# Nanobody mutations at a mixed charged and apolar site on a TetR-type protein

A surface that mixes acidic side chains, arginines and apolar patches poses an awkward chemical problem. A binder has to cover the apolar parts without stranding a charge, and a residue that complements one neighbor may repel the next. This site, formed by helices and loops of an HTH tetR-type domain-containing protein from Micrococcales, was such a surface, and the binder was a 115-residue nanobody (VHH).

Target sequence: MARLPIAVRRLEILEGAMLALKERGLADLRIKDIADASGASTATIHYHFSDLGELLLSVHDLATDRFARARVDLVATEPDAREKLRLLAATGLPVDEHDALVSALYELHSLHRKYPTHKRLVKLLFDQQVDLYAAVFEIGVAQGHFTLTRPARDLAALAVALEDAFGLHITSESGSITVPSAQRLLGVFLAEATGCDIEVAP

Starting nanobody: QVQLQESGGGLVQPGGSLRLSCAASGSVSRILGMGWYRQPPGKQREWVATIRSNGKLNYADSVKGRFAISRDNAKNTVYLQMNDLKPEDTAVYYCNAGMKYESSWGQGTQVTVSS

Predicted complex (target, then binder):
Amino acid sequence: MARLPIAVRRLEILEGAMLALKERGLADLRIKDIADASGASTATIHYHFSDLGELLLSVHDLATDRFARARVDLVATEPDAREKLRLLAATGLPVDEHDALVSALYELHSLHRKYPTHKRLVKLLFDQQVDLYAAVFEIGVAQGHFTLTRPARDLAALAVALEDAFGLHITSESGSITVPSAQRLLGVFLAEATGCDIEVAP
Amino acid sequence: QVQLQESGGGLVQPGGSLRLSCAASGSVSRILGMGWYRQPPGKQREWVATIRSNGKLNYADSVKGRFAISRDNAKNTVYLQMNDLKPEDTAVYYCNAGMKYESSWGQGTQVTVSS
């Protein structure tokens, strides 16, 4: 291993793995592809991870944590529920069709059928996003800004379902939906759900 | 990645002022907002102020009216002007840059308000 700290090198390998996973897909992914994408040797990768399965679990854990944590932190710095909701809508979709983190989450989702560790991460991410939306909806009601058309948790599940479905289509490059059009449609849903004019900025 | 470097901490008397600086480098185009958190002795880290990439400012109630956050886009630097400092403002102050999937933290700078 070069002179980089162990934690920094491990993270670089995991980030390279997300890129390689997007390029190759889960079924065709090999350690060599990750080495190429991360700039690490295969020997360096084996120093950090005993096998591809351990590496993929670490990728799934990192991607789940990154998707959820940044949203929670950003929302926490905005006291107004209307702005909290705009921030959620702006951050719930892929950056673009080449978003390696979101693509990795979709690829790794398939492992839930065989591996309980991956199944738990799939459930965790969904539950965290629903909890976050539900909390913001309830805060907005308490602030006097929102009048909800349905129970907060139901609307939250619908919002997350829209994010997940739009994200899938965006990263599949289907052409049927783009990031701006998905942002607009999510904003339309949120405005109707809350009775509050929610504009999602690009 | 984004790297953050804080400066400007120190010892100041109650009622005094300090100005903290935080310079960002690296993938700065990915930053959605920058801000300040603080960790008082024996307490959990708490949010202080944020400036979003669109210029919107937000402050915690405990500092509103006394602290001002600002940004120099050319230098990718965020400032926290702290006025009318009180002993309860004593903390390690951390700069934060929030991105879509991650955040970066500075190493922290100590602010001590004491006679």

All structures and binding effects described here were computed, and none was measured. Numbering is sequential along each chain and follows no antibody scheme. Every mutation was in the nanobody, and each design was compared with its parent, the best design up to that point.

In the starting model, CDR2 faced the target's E78 and E83, while CDR3 lay against target residues including F67, T91, V95 and D99. Framework residue W47 rested on the target's T77.

## N58R

N58R was expected to reduce affinity sharply. In CDR2, N58 had hydrogen-bonded to the target's E78 and lain against P79. Arginine looks like a natural partner for glutamate, but it is much longer than asparagine, and this design gave no reliable model of the complex. Its contacts therefore could not be examined, and the starting design remained the parent.

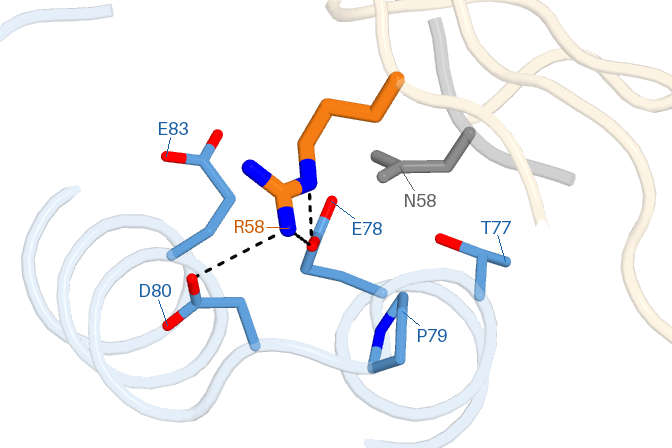
N58R near target residues E78, P79 and E83, with the old side chain in gray, the new one in orange and the target's residues in blue. Each close-up shows one of several predicted models, with close polar atoms joined by dashes; the discussion ignores those that don't recur across predictions.

## R52H + N58H + Y101F

The combination R52H + N58H + Y101F was predicted to be strongly deleterious. It altered three polar partners at once: R52 had formed a salt bridge with the target's E83, N58 a hydrogen bond with E78, and Y101 a hydrogen bond with D99. Histidine is short and mostly uncharged, and phenylalanine lacks tyrosine's hydroxyl. No dependable binding arrangement emerged, and the loss could not be assigned to any one mutation.

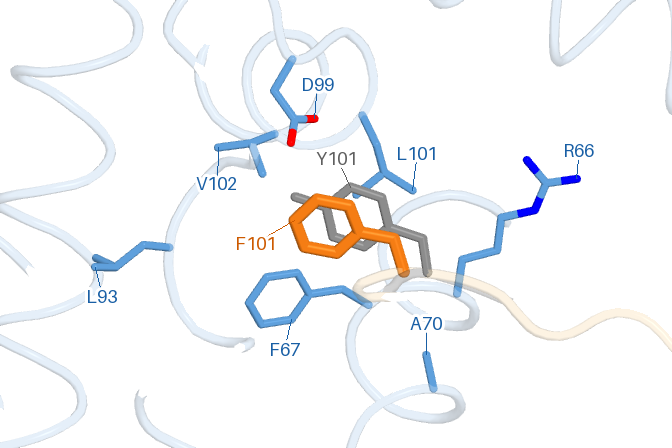
Y101F with target residues F67, D99 and L101 among those drawn.

## N58R + K100H + S103T

Together, N58R + K100H + S103T were expected to enhance affinity, and this design became the parent. R58 formed a salt bridge with the target's E78 and leaned on E83. In CDR3, K100 had hydrogen-bonded to the target backbone at T91 and L93; H100 bonded at A90 and L93 and lay against T91 and V95. T103, a methyl group larger than serine, met the target's D73 and L74, where S103 had made no lasting contact.

The nanobody also shifted on the target. Framework Y37 took over from W47 at the target's T77, hydrogen-bonding to its side chain and backbone, and the nanobody's K56 lost its contacts with E78 and E83. Since N58R alone had fared poorly, arginine probably suited this position only with the accompanying CDR3 changes. The individual contributions were not separated.

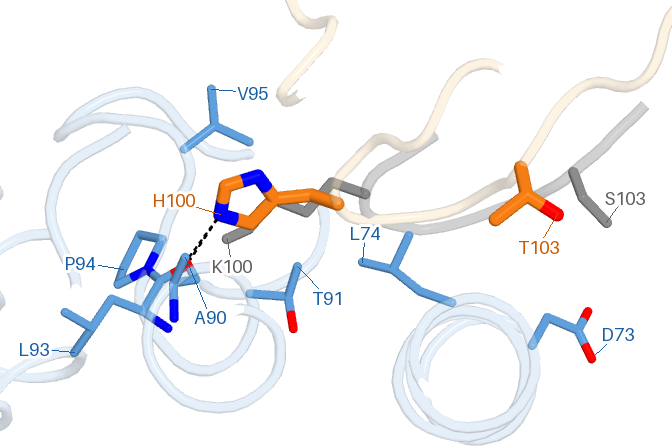
K100H and S103T beside target residues D73, L74, A90, T91, L93 and V95.

## L32F + S53T + R58S

A reduction in affinity was expected for L32F + S53T + R58S. In CDR1, F32 made fuller contact with the target's L74 and T91 than leucine had, and it also reached P202. T53, like serine, only grazed P202. S58 traded the salt bridge to the target's E78 for a hydrogen bond, and the nanobody's Y37 lost its hydrogen bonds to T77. These polar losses may have outweighed the extra packing, although no mutation was tested alone. The parent was kept.

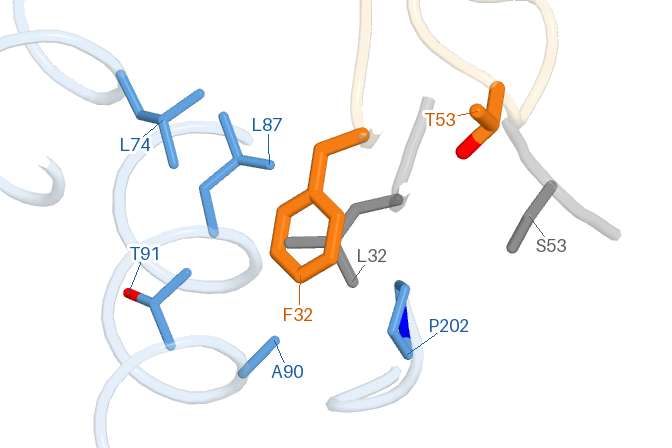
L32F and S53T with target residues L74, T91 and P202.

## H100M

H100M was predicted to be highly deleterious and was not kept. Methionine's flexible, apolar side chain could not supply hydrogen bonds to the target backbone at A90 and L93, and it offered no flat ring to lay against T91 and V95. The complex could not be modelled with confidence, so it was unclear which difference mattered.

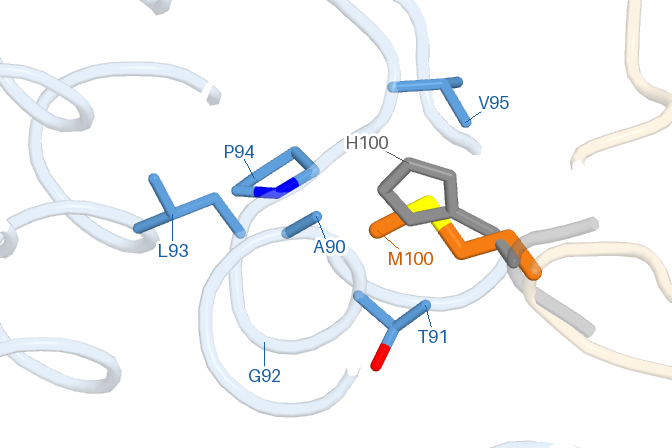
H100M beside the target segment from A90 to V95.

## R52G

Removing a CDR2 side chain with R52G was expected to reduce affinity. In the parent, R52 formed salt bridges with the target's E83 and E199 and lay along R86, despite their like charges. Glycine gave up both bridges and hardly reached R86. The nanobody gained contacts elsewhere, including a hydrogen bond from the L32 backbone to the target's R86, but these apparently did not compensate. R52 was retained.

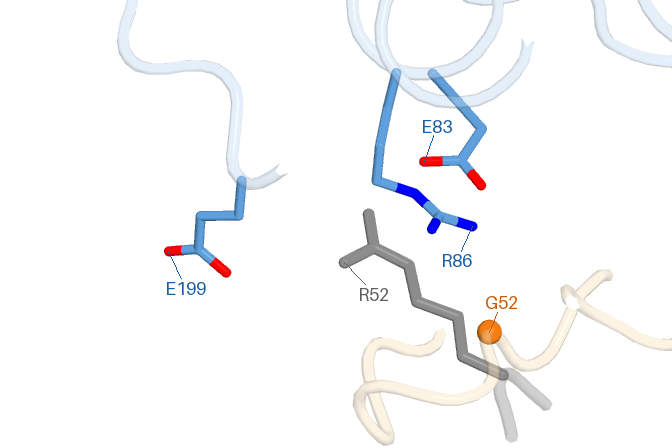
R52G with target residues E83, R86 and E199.

## R52H

For R52H, the prediction was a large reduction in affinity, and the parent again stood. Histidine has neither the reach nor the dependable positive charge that had let arginine pair with the target's E83 and E199. No reliable complex was obtained, which left unexplained why histidine fared worse than glycine.

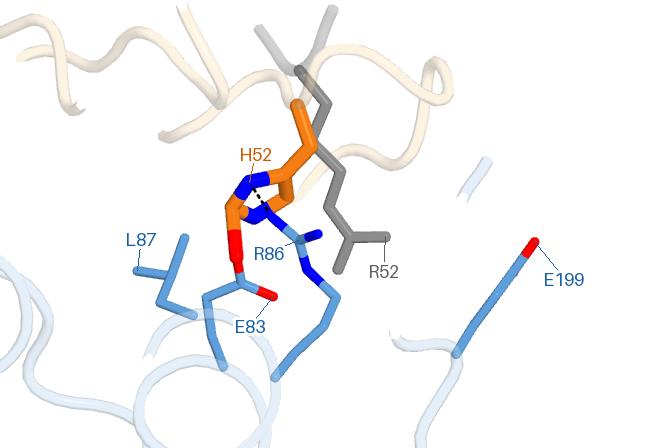
R52H among target residues E83, R86, L87 and E199.

## R52K + R58Y + Y101W

R52K + R58Y + Y101W was predicted to be severely deleterious and was set aside. Lysine kept the charge at position 52 but lacked arginine's broad guanidinium group. Y58 removed the charge facing the target's E78, and W101 put a larger ring where tyrosine had fitted against the target's F67, V95, D99 and L101. Without a trustworthy model of the complex, any or all of these could have been responsible.

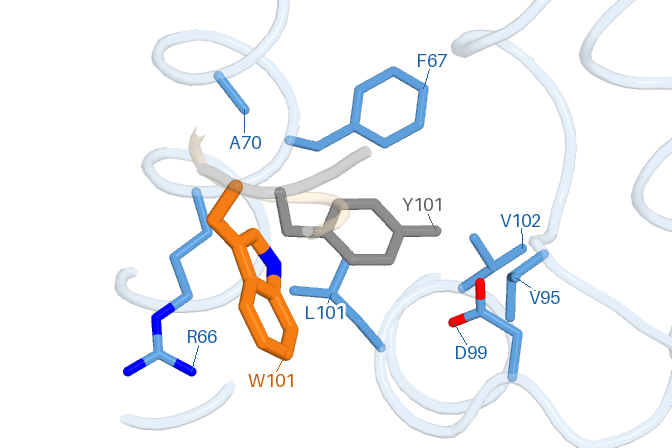
Y101W with target residues F67, V95, D99 and L101.

## Y101R

Y101R was predicted to be neutral. Arginine replaced the hydrogen bond to the target's D99 with a salt bridge, kept contact with F67 and L101, and reached R66 and the T91 backbone. However, it gave up V95, and the nanobody's H100 lost its bond to the target backbone at L93. Gains and losses seemed to balance on this parent, which kept its tyrosine.

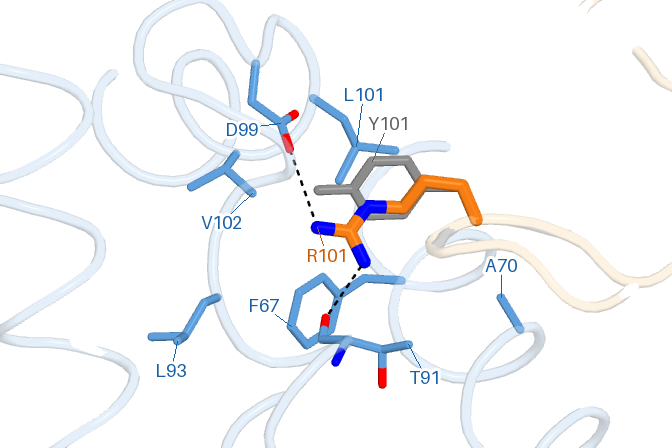
Y101R near target residues F67, T91, D99 and L101.

## K56G

K56G was expected to enhance affinity and was carried forward. This CDR2 lysine had made no stable contact with the target since the nanobody shifted, and glycine made none either, so the contacts did not explain the gain. Glycine may have eased the loop's conformation, or it may have helped to remove an unpaired charge near R52 and R58 of the nanobody.

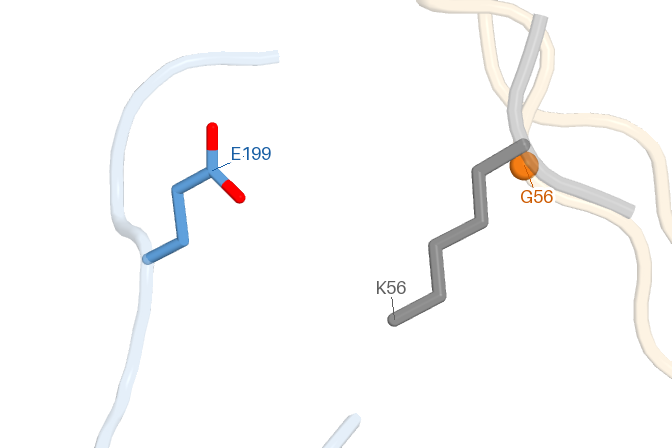
K56G with target residue E199.

## R52E

The charge reversal R52E was predicted to be deleterious and was not adopted. Glutamate might have complemented the target's R86, but in the model it sat against E83, turning a salt bridge into a pairing of like charges. The nanobody also lost contacts from Y37 to T77 and from T103 to D73, while making new ones from L32 to R86 and from S53 to P202. The result suggested that pairing with E83 mattered more than avoiding R86.

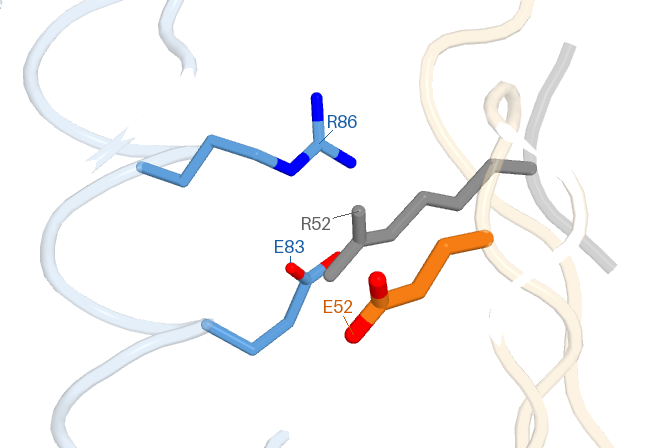
R52E with target residues E83 and R86.

## H100F

With H100F, affinity was expected to stay about the same. Phenylalanine lost the hydrogen bonds to the target backbone at A90 and L93, but it still lay against T91 and V95 and also reached P202. Set beside the methionine result on an earlier parent, this suggested that a flat ring could make up for the missing bonds where a flexible apolar chain could not. H100 stayed in the parent.

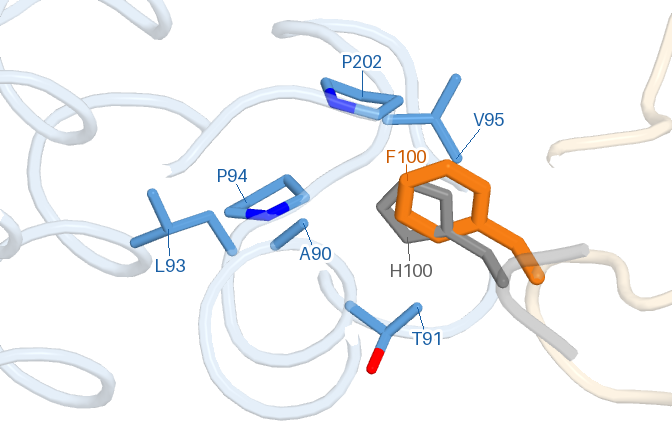
H100F beside target residues T91, L93, V95 and P202.

## S53E

S53E was predicted to be beneficial, making this design the new parent. In CDR2, glutamate only brushed the target's P202, as serine had. The visible change was in CDR3, where H100 moved a hydrogen bond from the target backbone at A90 to that at T91. Direct contacts did not account for the gain, which may have come from altered loop placement or charge balance.

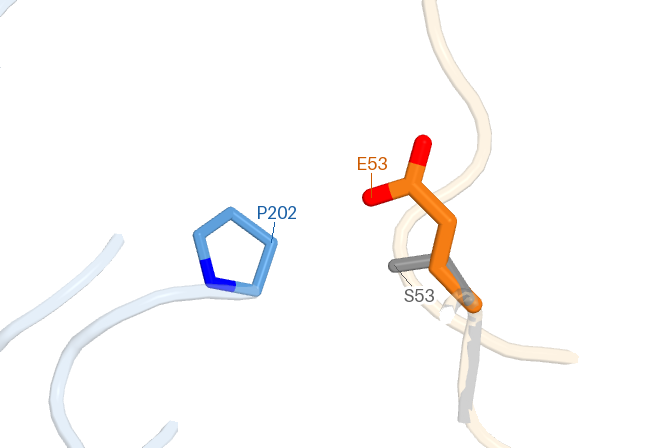
S53E with target residue P202.

## L32V

Shortening a CDR1 side chain with L32V was expected to reduce affinity, so leucine stayed. L32 had lightly touched the target's T91 and P202, and valine made similarly faint contacts with R86, L87, A90 and T91. Meanwhile, H100 lost its bond to the target backbone at T91, and Y101 lost contact with R66. Leucine may thus have helped to position CDR3 while contributing little directly.

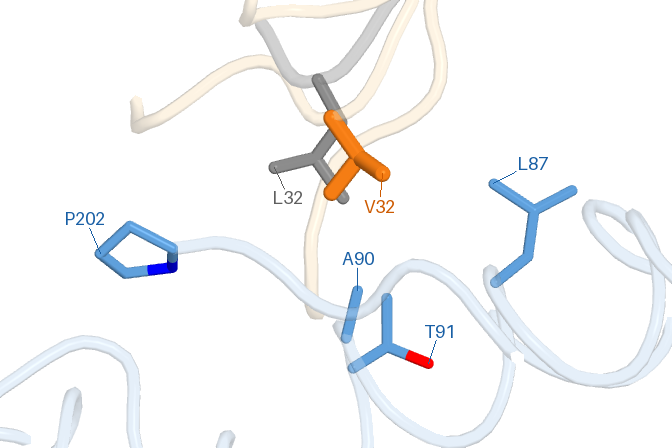
L32V near target residues L87, A90, T91 and P202.

## E53Y

A steep drop in affinity was expected from E53Y, which was discarded. Tyrosine found no lasting partner, losing even the slight contact with the target's P202. As with L32V, H100 lost its bond to the target's T91 and Y101 its contact with R66. Removing the charge or adding a bulky ring may have disturbed the loops, but these few contacts did not explain the size of the effect.

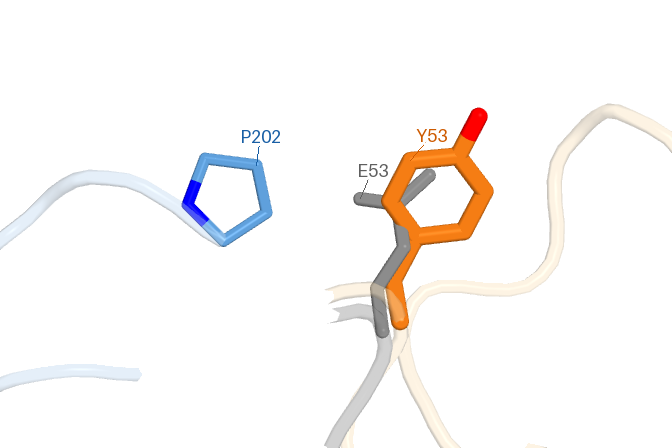
E53Y with target residue P202.

## Y101R on the parent carrying G56 and E53

On this parent, Y101R was predicted to be strongly deleterious, and tyrosine was retained. R101 again formed a salt bridge with the target's D99 and touched R66 and F67, but this time it lost L101. It also hydrogen-bonded to the target backbone at T91 and L93, while H100 lost both of those bonds and gained one at A90. The two nanobody residues appeared to compete for the same backbone groups, more extensively than before. A mutation that had been neutral on one parent did not stay neutral on another.

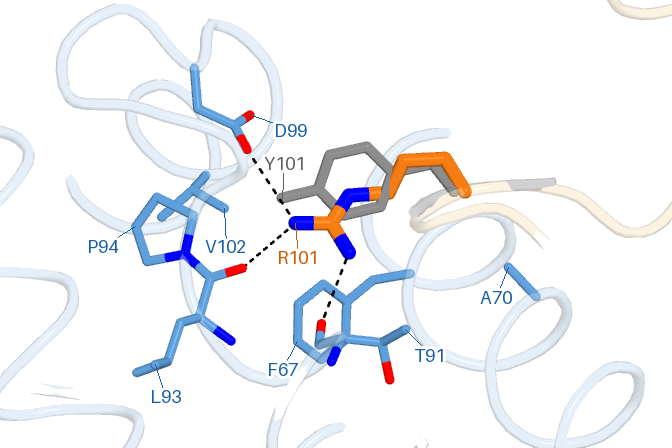
Y101R with target residues F67, T91, L93 and D99.

## R30L + R52T + H100D

R30L + R52T + H100D was expected to reduce affinity greatly and was not carried forward. In CDR1, R30 had only skimmed the target's P202. T52 could not preserve the salt bridge to the target's E83, and D100 put a negative charge where histidine had bonded to the target backbone at T91 and L93. Aspartate would be a poor partner for backbone carbonyls, but no credible complex was obtained and the three effects could not be separated.

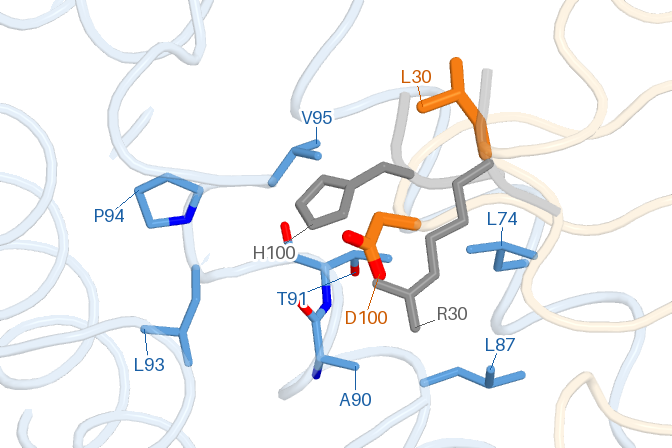
H100D and R30L laid onto the parent's pose, with target residues including T91, L93 and V95.

## What the predictions favored at this site

The best design overall carried S53E + K56G + N58R + K100H + S103T. It was expected to have much higher affinity than the starting nanobody, and its interface was modelled with confidence.

Final nanobody: QVQLQESGGGLVQPGGSLRLSCAASGSVSRILGMGWYRQPPGKQREWVATIRENGGLRYADSVKGRFAISRDNAKNTVYLQMNDLKPEDTAVYYCNAGMHYETSWGQGTQVTVSS

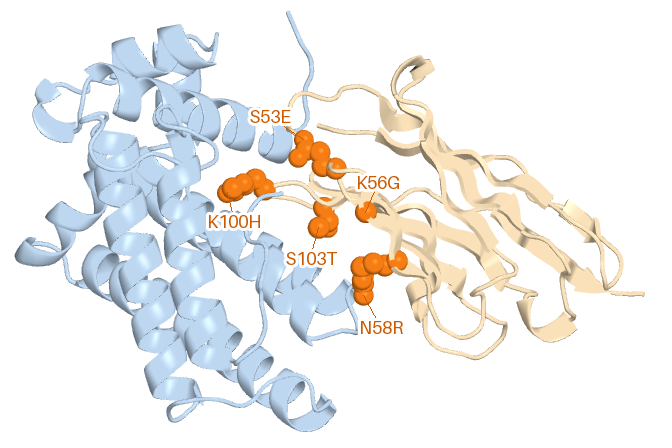
The whole final complex, with the target in pale blue, the nanobody in pale orange and the side chains that differ from the start as orange spheres.

The predictions favored two arginines in CDR2, with R52 paired to the target's E83 and R58 to E78. R52 tolerated the nearby R86 of the target, whereas R58 was favored only in designs that also carried the CDR3 changes. Glycine at 56 and glutamate at 53 were preferred despite making little or no contact.

In CDR3, the models favored a ring at 100 against the target's T91 and V95, either histidine, which also bonded to the backbone, or phenylalanine. Tyrosine at 101 combined packing on the target's R66, F67 and L101 with a hydrogen bond to D99, and T103 covered L74. The framework completed the interface, with Y37 and W105 on the target's T77 and W47 on P79.

The predictions argued against glycine, histidine or glutamate at 52, methionine at 100, valine at 32 and tyrosine at 53. Arginine at 101 was neutral at best, so an added salt bridge was not in itself enough to improve predicted affinity.